Mutations in a minibinder against epididymal-specific lipocalin-6

Target, epididymal-specific lipocalin-6: MGGLLLAALLALVAVPRAQAMWLGRLDPKQLLGPWYVLAVASREKSFAVEKDMKNVAGVVVTLTPENNLRLLSSQHGLQGCSQSVTELLKRNSGWVFENPSIGVLELRVLATNFRDYAIIFTQLEFGDEPFNTVELYSRREAASQEAMGLFTKWSRGLGFLSQQQAQLQKDLTCAHKILS

Starting binder: LFRIYNQMKDKFRRMKKKVREAAAAGDGAEAARLLRKAEKFAPRLKKFADFMGLDDDDDFDLFQ

Structure prediction before any mutation:
Amino acid sequence: MGGLLLAALLALVAVPRAQAMWLGRLDPKQLLGPWYVLAVASREKSFAVEKDMKNVAGVVVTLTPENNLRLLSSQHGLQGCSQSVTELLKRNSGWVFENPSIGVLELRVLATNFRDYAIIFTQLEFGDEPFNTVELYSRREAASQEAMGLFTKWSRGLGFLSQQQAQLQKDLTCAHKILS
Amino acid sequence: LFRIYNQMKDKFRRMKKKVREAAAAGDGAEAARLLRKAEKFAPRLKKFADFMGLDDDDDFDLFQ
């Protein structure tokens, strides 16, 4: 049921089916290198209240020798900046990791022009409750109008309300720990 | 992925708040029911944090 709903939602947004198939076959080298996370759509109930206090994050994407995607991120945590490392296995339709104790984690690139932005959808199916988010990755500290427009359109098409979306506050301290 | 983790932490924090509210209202049966839900959720959150390489053990404490 969850997988069919996601596929139906992707088919209902303004992304042609042929283009969606092409995006599932993206060369992982298009994602390598530095990214700022400038905008987020989230379904957590506290997001509408807390979103104005959330800050820009940094992500560095690399490939492991096994051709898995490795994400090093830096964001504001409880006592300063917090870094995390995640490794995702490449699958035909995206980057998918399965672990019975944490569920099925999937990362998909919804749209990118490879040199400026990427619109990233991440979903964790965990028991009967999915967690998901849309993020705007940008090579630059400020999003282009094209990138913001696509972020907004995809987020709306996936059912995120305007109060579930935020441009992150421009405190670059933690992003710059790993980006510059 | 960090944003997914934040959603999970937010849910856990709200579960803890509901337990405290039920206990303060004197509804021990409801507090116990909600506590069992939080106890089942906490190890899953810890496993996700471990998957990401995060050291956030204080966030998983039911009694904070």
């Amino acid at each position: 049921m969850g997988g069919l709903l996601l596929a139906a939602l992707l088919a209902l947004v303004a992304v042609p089916r042929a283009q969606a198939m092409w995006l599932g076959r993206l060369d992982p080298k298009q994602l390598l290198g530095p990214w700022y996370v400038l905008a987020v759509a989230s379904r957590e109930k506290s997001f509408a209240v807390e979103k104005d206090m959330k800050n820009v994050a940094g992500v560095v994407v690399t490939l492991t020798p096994e051709n898995n995607l490795r994400l090093l991120s830096s964001q504001h945590g409880l006592q300063g900046c917090s870094q995390s490392v995640t490794e995702l296995l490449k699958r035909n339709s995206g980057w998918v990791f399965e672990n019975p104790s944490i569920g099925v984690l999937e990362l998909r690139v919804l749209a990118t022009n490879f040199r400026d932005y990427a619109i990233i959808f991440t979903q964790l199916e965990f028991g009967d409750e999915p967690f998901n988010t849309v993020e705007l990755y940008s090579r630059r500290e400020a999003a282009s109008q094209e990138a913001m427009g696509l972020f907004t359109k995809w987020s709306r098409g996936l059912g995120f309300l305007s109060q579930q979306q935020a441009q992150l506050q421009k405190d670059l301290t933690c992003a710059h720990k790993i980006l510059s | 992925l960090f944003r997914i983790y934040n959603q999970m932490k937010d849910k856990f924090r709200r579960m803890k708040k509901k337990v405290r509210e039920a206990a303060a209202a004197g509804d021990g049966a409801e507090a116990a029911r909600l506590l069992r839900k939080a106890e089942k959720f906490a190890p899953r959150l810890k496993k996700f944090a471990d998957f990401m390489g995060l050291d956030d053990d204080d966030d998983f404490d039911l009694f904070q």

All structures and binding outcomes here were estimated by computation, and none was measured.

1. F2N with F41M moved predicted binding downward. The mutations replaced aromatic rings in the binder's first and second helices with a polar amide and a flexible thioether. Neither this variant nor the starting design docked reliably, so contacts could not explain the drop. The starting design remained the running best.

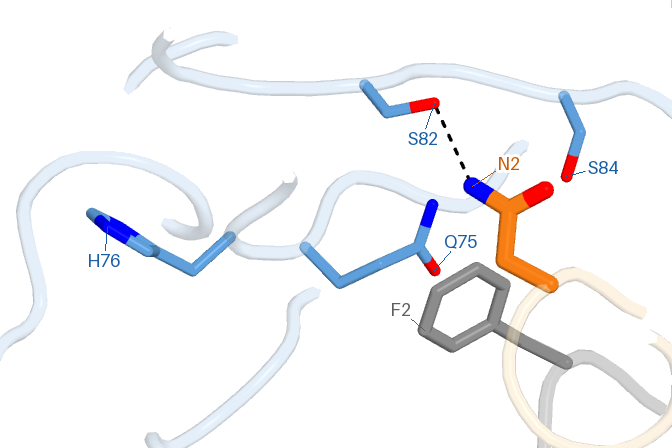
F2N near target Q75, H76, S82 and S84, with the old side chain gray, the new one orange and target residues blue. Throughout, dashed lines are the polar contacts of just the one model drawn; the text counts only contacts that most of the models share.

2. For predicted binding, F41I with F51W was inconsequential. In the second helix, I41 found no consistent partner, while W51 lay against target T86, F97, I102 and L105. That mostly hydrophobic patch could plausibly suit an aromatic ring, but the starting design offered no dependable pose for comparison. Neither mutation was kept.

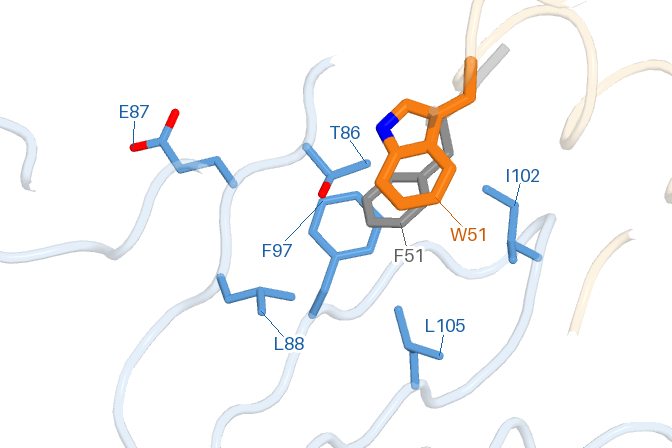
F51W with target T86, E87, L88, F97, I102 and L105.

3. Q7K with D10Y appeared detrimental to modelled binding. The pair added a positive charge to the first helix and exchanged an acid for an aromatic ring. The binder's placement stayed uncertain, leaving the loss unexplained, and both mutations were dropped.

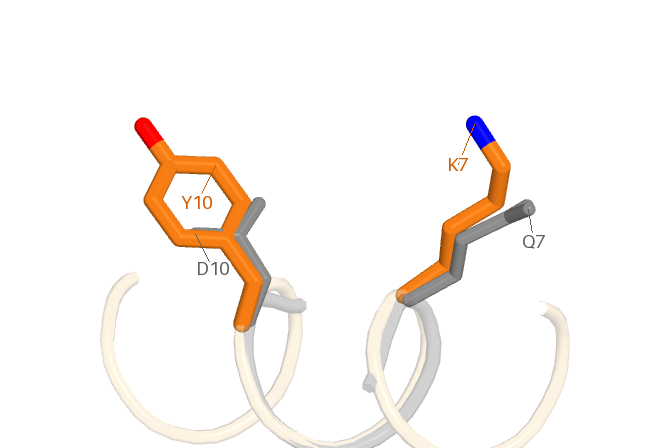
Q7K and D10Y, with the old binder laid onto the new pose and no target residue near enough to draw.

4. The predicted consequence of M8F with K47M was weakened binding. M8F put a rigid ring in the first helix, and K47M removed a charge from the second. The added hydrophobicity brought no settled pose, so no contact could be blamed. The running best was unchanged.

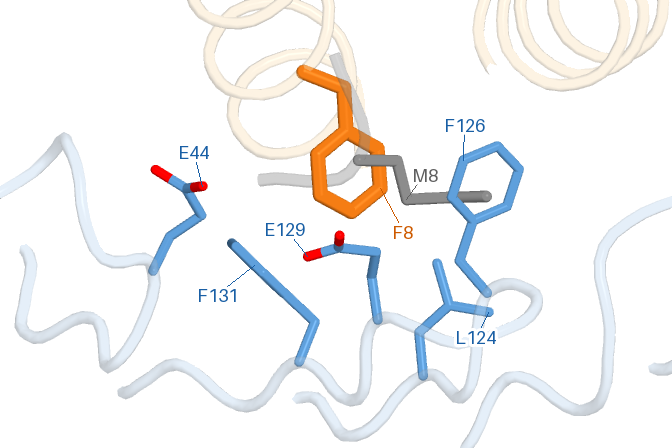
M8F with target E44, L124, F126, E129 and F131.

5. When R14Y and F41L were introduced, predicted binding held about steady. The first helix lost a positive charge and the second lost a ring, but there was still no trustworthy interface to interpret. Neither mutation was carried forward.

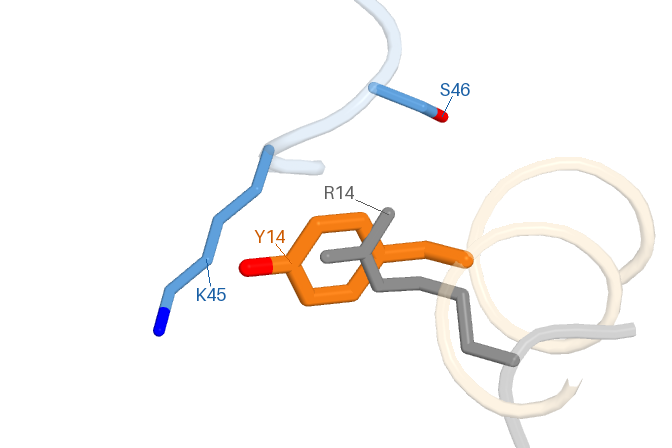
R14Y with target K45 and S46.

6. D59R moved predicted binding sharply upward. It reversed a charge at the end of a run of aspartates in the binder's C-terminal loop. R59 held no lasting contact with the target, so direct interactions did not explain the gain. Reducing the loop's concentrated negative charge may have favored a better-defined arrangement of the binder. This variant became the running best.

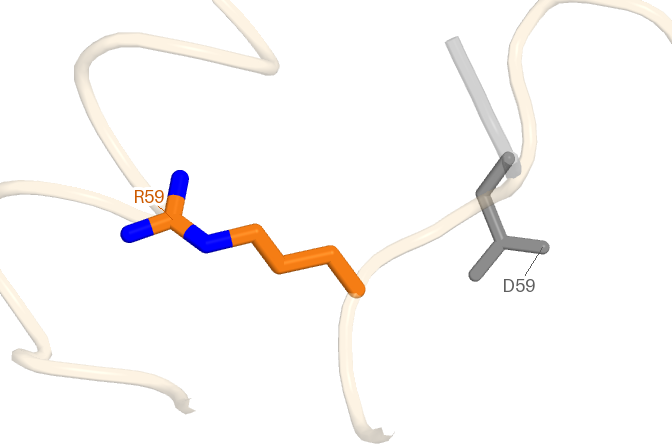
D59R, with the old binder laid onto the new pose and no target residue near enough to draw.

7. For predicted binding, D10E with R44A was beneficial. In the first helix, D10 had hydrogen-bonded to the backbone of target K45. The longer E10 kept that bond, added bonds to target S46 and its backbone, and packed against target E44 and K45, although it too sat close to the like charge of target E44. In the second helix, A44 gave up the arginine's packing and backbone hydrogen bond at target I102 but still touched target F126. Binder F41 also gained contact with target F126, and binder F51 with target L88. Longer reach at position 10 and less bulk at 44 may both have helped, but their effects were not separated. Both entered the running best.

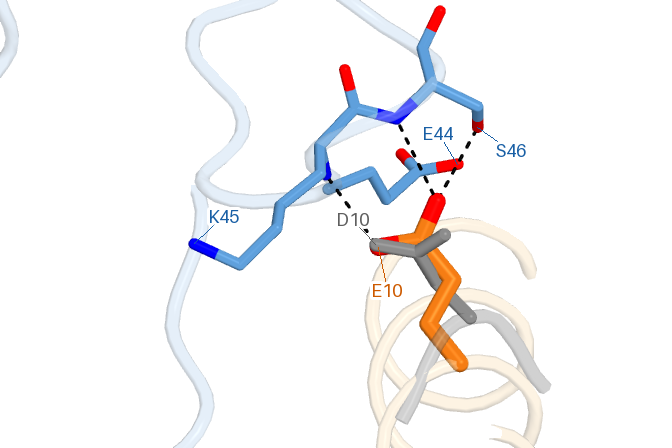
D10E with target E44, K45 and S46.

8. F48D with M52H appeared severely detrimental to modelled binding. Both sites lay in the second helix. F48 had rested on target I102 and L105, while M52 had packed against target S84 and T86 and used its backbone to hydrogen-bond with target S84 and V85. The variant no longer had a reliable pose. Placing a carboxylate against hydrophobic side chains was probably costly, though the histidine could also have disturbed the backbone bonds. The pair was rejected.

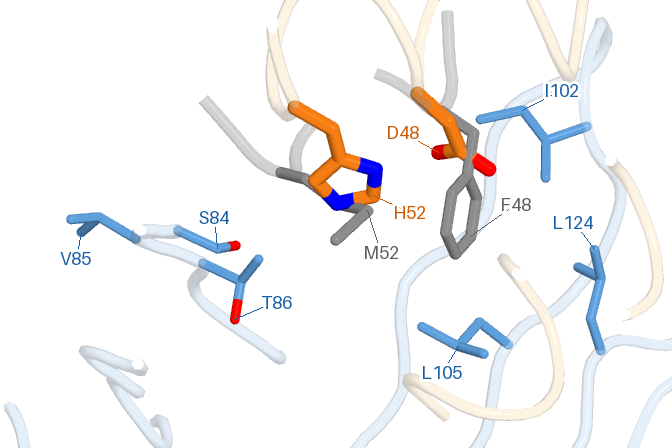
M52H and F48D laid onto the earlier design's pose, with target S84, V85, T86, I102, L105 and L124.

9. The predicted consequence of R3E with M8W was greatly weakened binding. In the first helix, R3 had packed on target V40 and T133 and formed a salt bridge with target E44, while lying near the like charge of target K54. E3 instead hydrogen-bonded to target S42 and packed on target V40, S42 and F47. W8 retained the methionine's contacts with target L124 and F131 and extended to target I102 and F126. Binder Q7 gained a hydrogen bond to target S42, and binder R14 a salt bridge with target E44, albeit near the positive target K45. However, binder F2 lost target S82 and S84, and binder N6 lost its bond to target E44. The bulky indole may have shifted the helix, giving up some contacts as it made others. The variant was discarded.

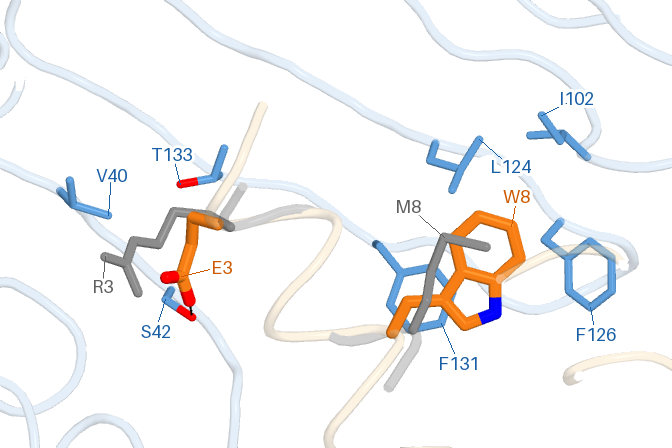
R3E and M8W with target V40, S42, I102, L124, F126, F131 and T133.

10. When R3E and P43E were introduced, predicted binding tightened. E3 again traded the arginine's salt bridge for a hydrogen bond to target S42, this time keeping both target V40 and T133. Binder Q7 again bonded to target S42, and binder R14 paired with target E44. Binder N6 lost target E44, while binder E10 gained packing on target S46 but lost its bond to the backbone of target K45. In the second helix, P43 had no persistent partner and E43 only grazed target S101, so any benefit there may have come from removing a proline from a helix. Neither mutation was isolated, but the result pointed to M8W as the likelier liability in variant 9. R3E and P43E joined the running best.

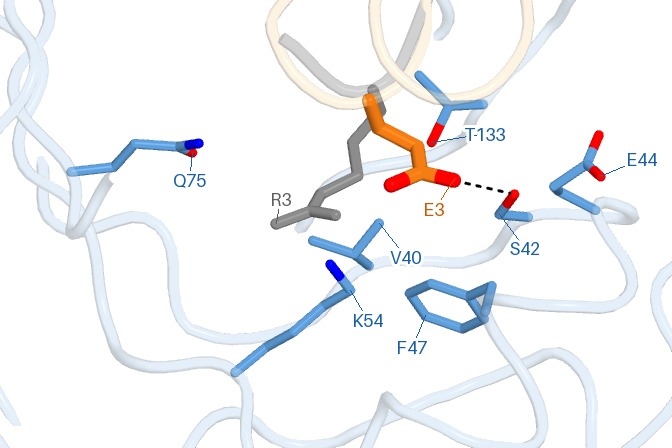
R3E with target V40, S42, E44, F47, K54, Q75 and T133.

11. F2Y with A44L moved predicted binding downward. F2 had lain across target Q75, S82 and S84, whereas Y2 kept only target Q75. L44 reached nothing beyond target F126, which alanine had already touched. Binder D61 picked up target L78, but binder F41 lost target F126, binder F51 lost target L88, and binder M52 lost its backbone bond to target S84. The extra hydroxyl or the larger leucine may have unseated the helices. Neither was kept.

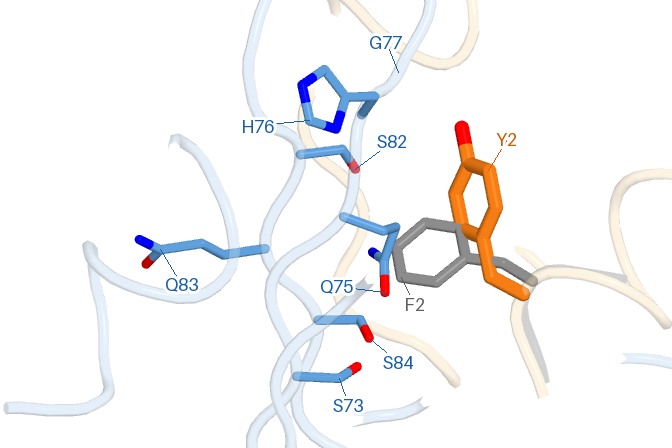
F2Y with target S73, Q75, H76, G77, S82, Q83 and S84.

12. For predicted binding, A44P with D58F was harmful. P44 touched target I102 as well as F126, but proline lacks the backbone hydrogen that normally supports a helix. In the C-terminal loop, F58 packed against target G77 and S82 and could not make the aspartate's hydrogen bond to target S82. Binder F2 gained target S73, while binder K11 lost packing on target E129 and binder M52 on target S84. Helix strain or the missing hydrogen bond could have outweighed the new packing. The running best stood.

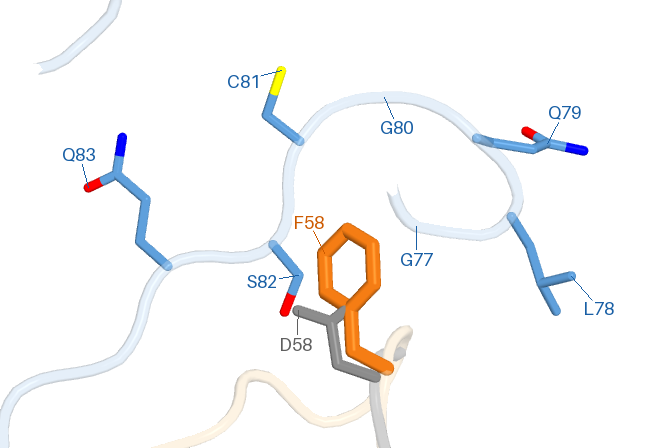
D58F with target G77, L78, Q79, G80, C81, S82 and Q83.

13. G53N appeared inconsequential for modelled binding. The glycine, just after the second helix, had only brushed target Q83 and V85, whereas N53 hydrogen-bonded to the backbone of target V85. The new bond may have done little more than replace one with water. The mutation was not adopted from this variant.

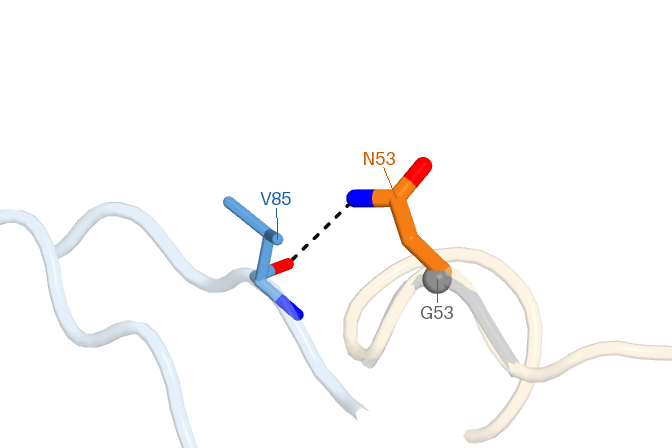
G53N with target V85.

14. The predicted consequence of F41I was largely preserved binding. F41 had touched target F126 and F131, while the smaller I41 reached only target F126. Binder A44 gained target I102, but binder K11 lost packing on target E129 and binder F48 on target L124. A hydrophobic side chain without a ring therefore seemed adequate here. The running best retained F41.

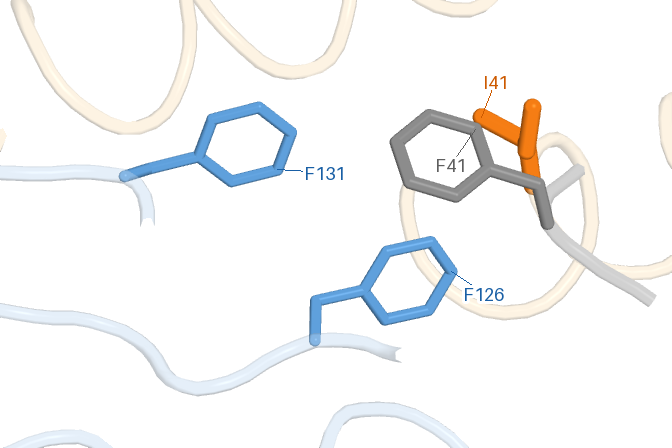
F41I with target F126 and F131.

15. When L1M and G53N were introduced, predicted binding tightened. At the binder's N-terminus, L1 had packed on target T86 and L105, and the longer, unbranched M1 also reached target L88 and T122. N53 again bonded to the backbone of target V85. Binder F2 gained target S73 and Q83, while binder E3 lost target V40. Since G53N alone had made little difference to the same design, L1M probably supplied the gain by covering more of this partly hydrophobic surface, though the two could have cooperated. Both were kept.

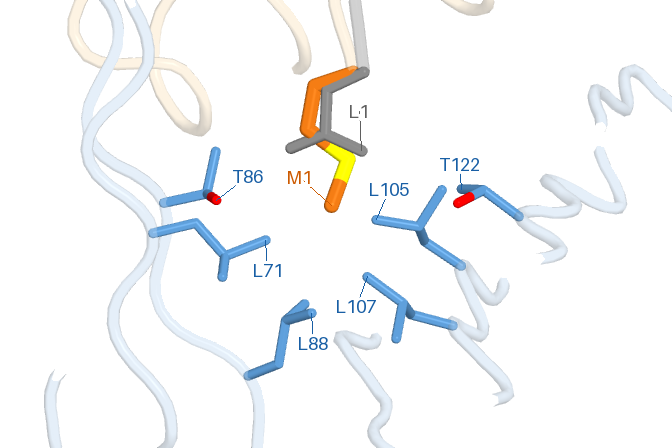
L1M with target L71, T86, L88, L105, L107 and T122.

Variant 15 was the best design overall, carrying L1M, R3E, D10E, P43E, R44A, G53N and D59R. It had a confidently modelled interface and far better predicted binding than the starting design.

Final binder: MFEIYNQMKEKFRRMKKKVREAAAAGDGAEAARLLRKAEKFAEALKKFADFMNLDDDDRFDLFQ

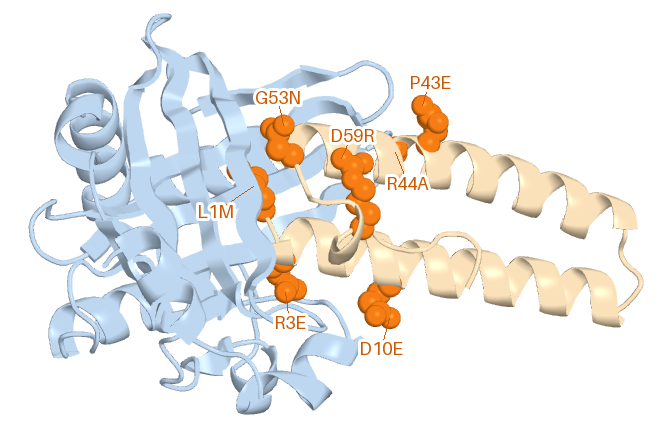
The final complex, with the target pale blue, the binder pale orange and side chains that differ from the start shown as orange spheres.

The predictions favored a binder that covered the target's exposed strands with hydrophobic side chains. Binder M1, F48 and F51 shared the patch around target T86, L88, F97, I102 and L105, with methionine apparently preferable to leucine at position 1. Binder I4, M8, F41 and A44 covered the region of target T122, L124, F126 and F131. Position 41 tolerated isoleucine, while the favored designs had a flexible methionine at 8 and a small alanine at 44. Binder F2 and M52 lay along the strand around target S84, with the M52 backbone hydrogen-bonding to it.

Around that core, the predictions favored polar side chains with nearby partners: binder E3 and Q7 at target S42, binder E10 at target S46, binder K11 at target E129, binder R14 at target E44, and binder D58 at target S82. Arginine was strongly favored over aspartate at binder position 59, despite having no steady partner. The mutations to treat warily were an acid at binder position 48, histidine at 52, aromatic rings at 8 or 58, tyrosine or asparagine at 2, and leucine or proline at 44. Each was tested only alongside another mutation, so its own cost remained an inference.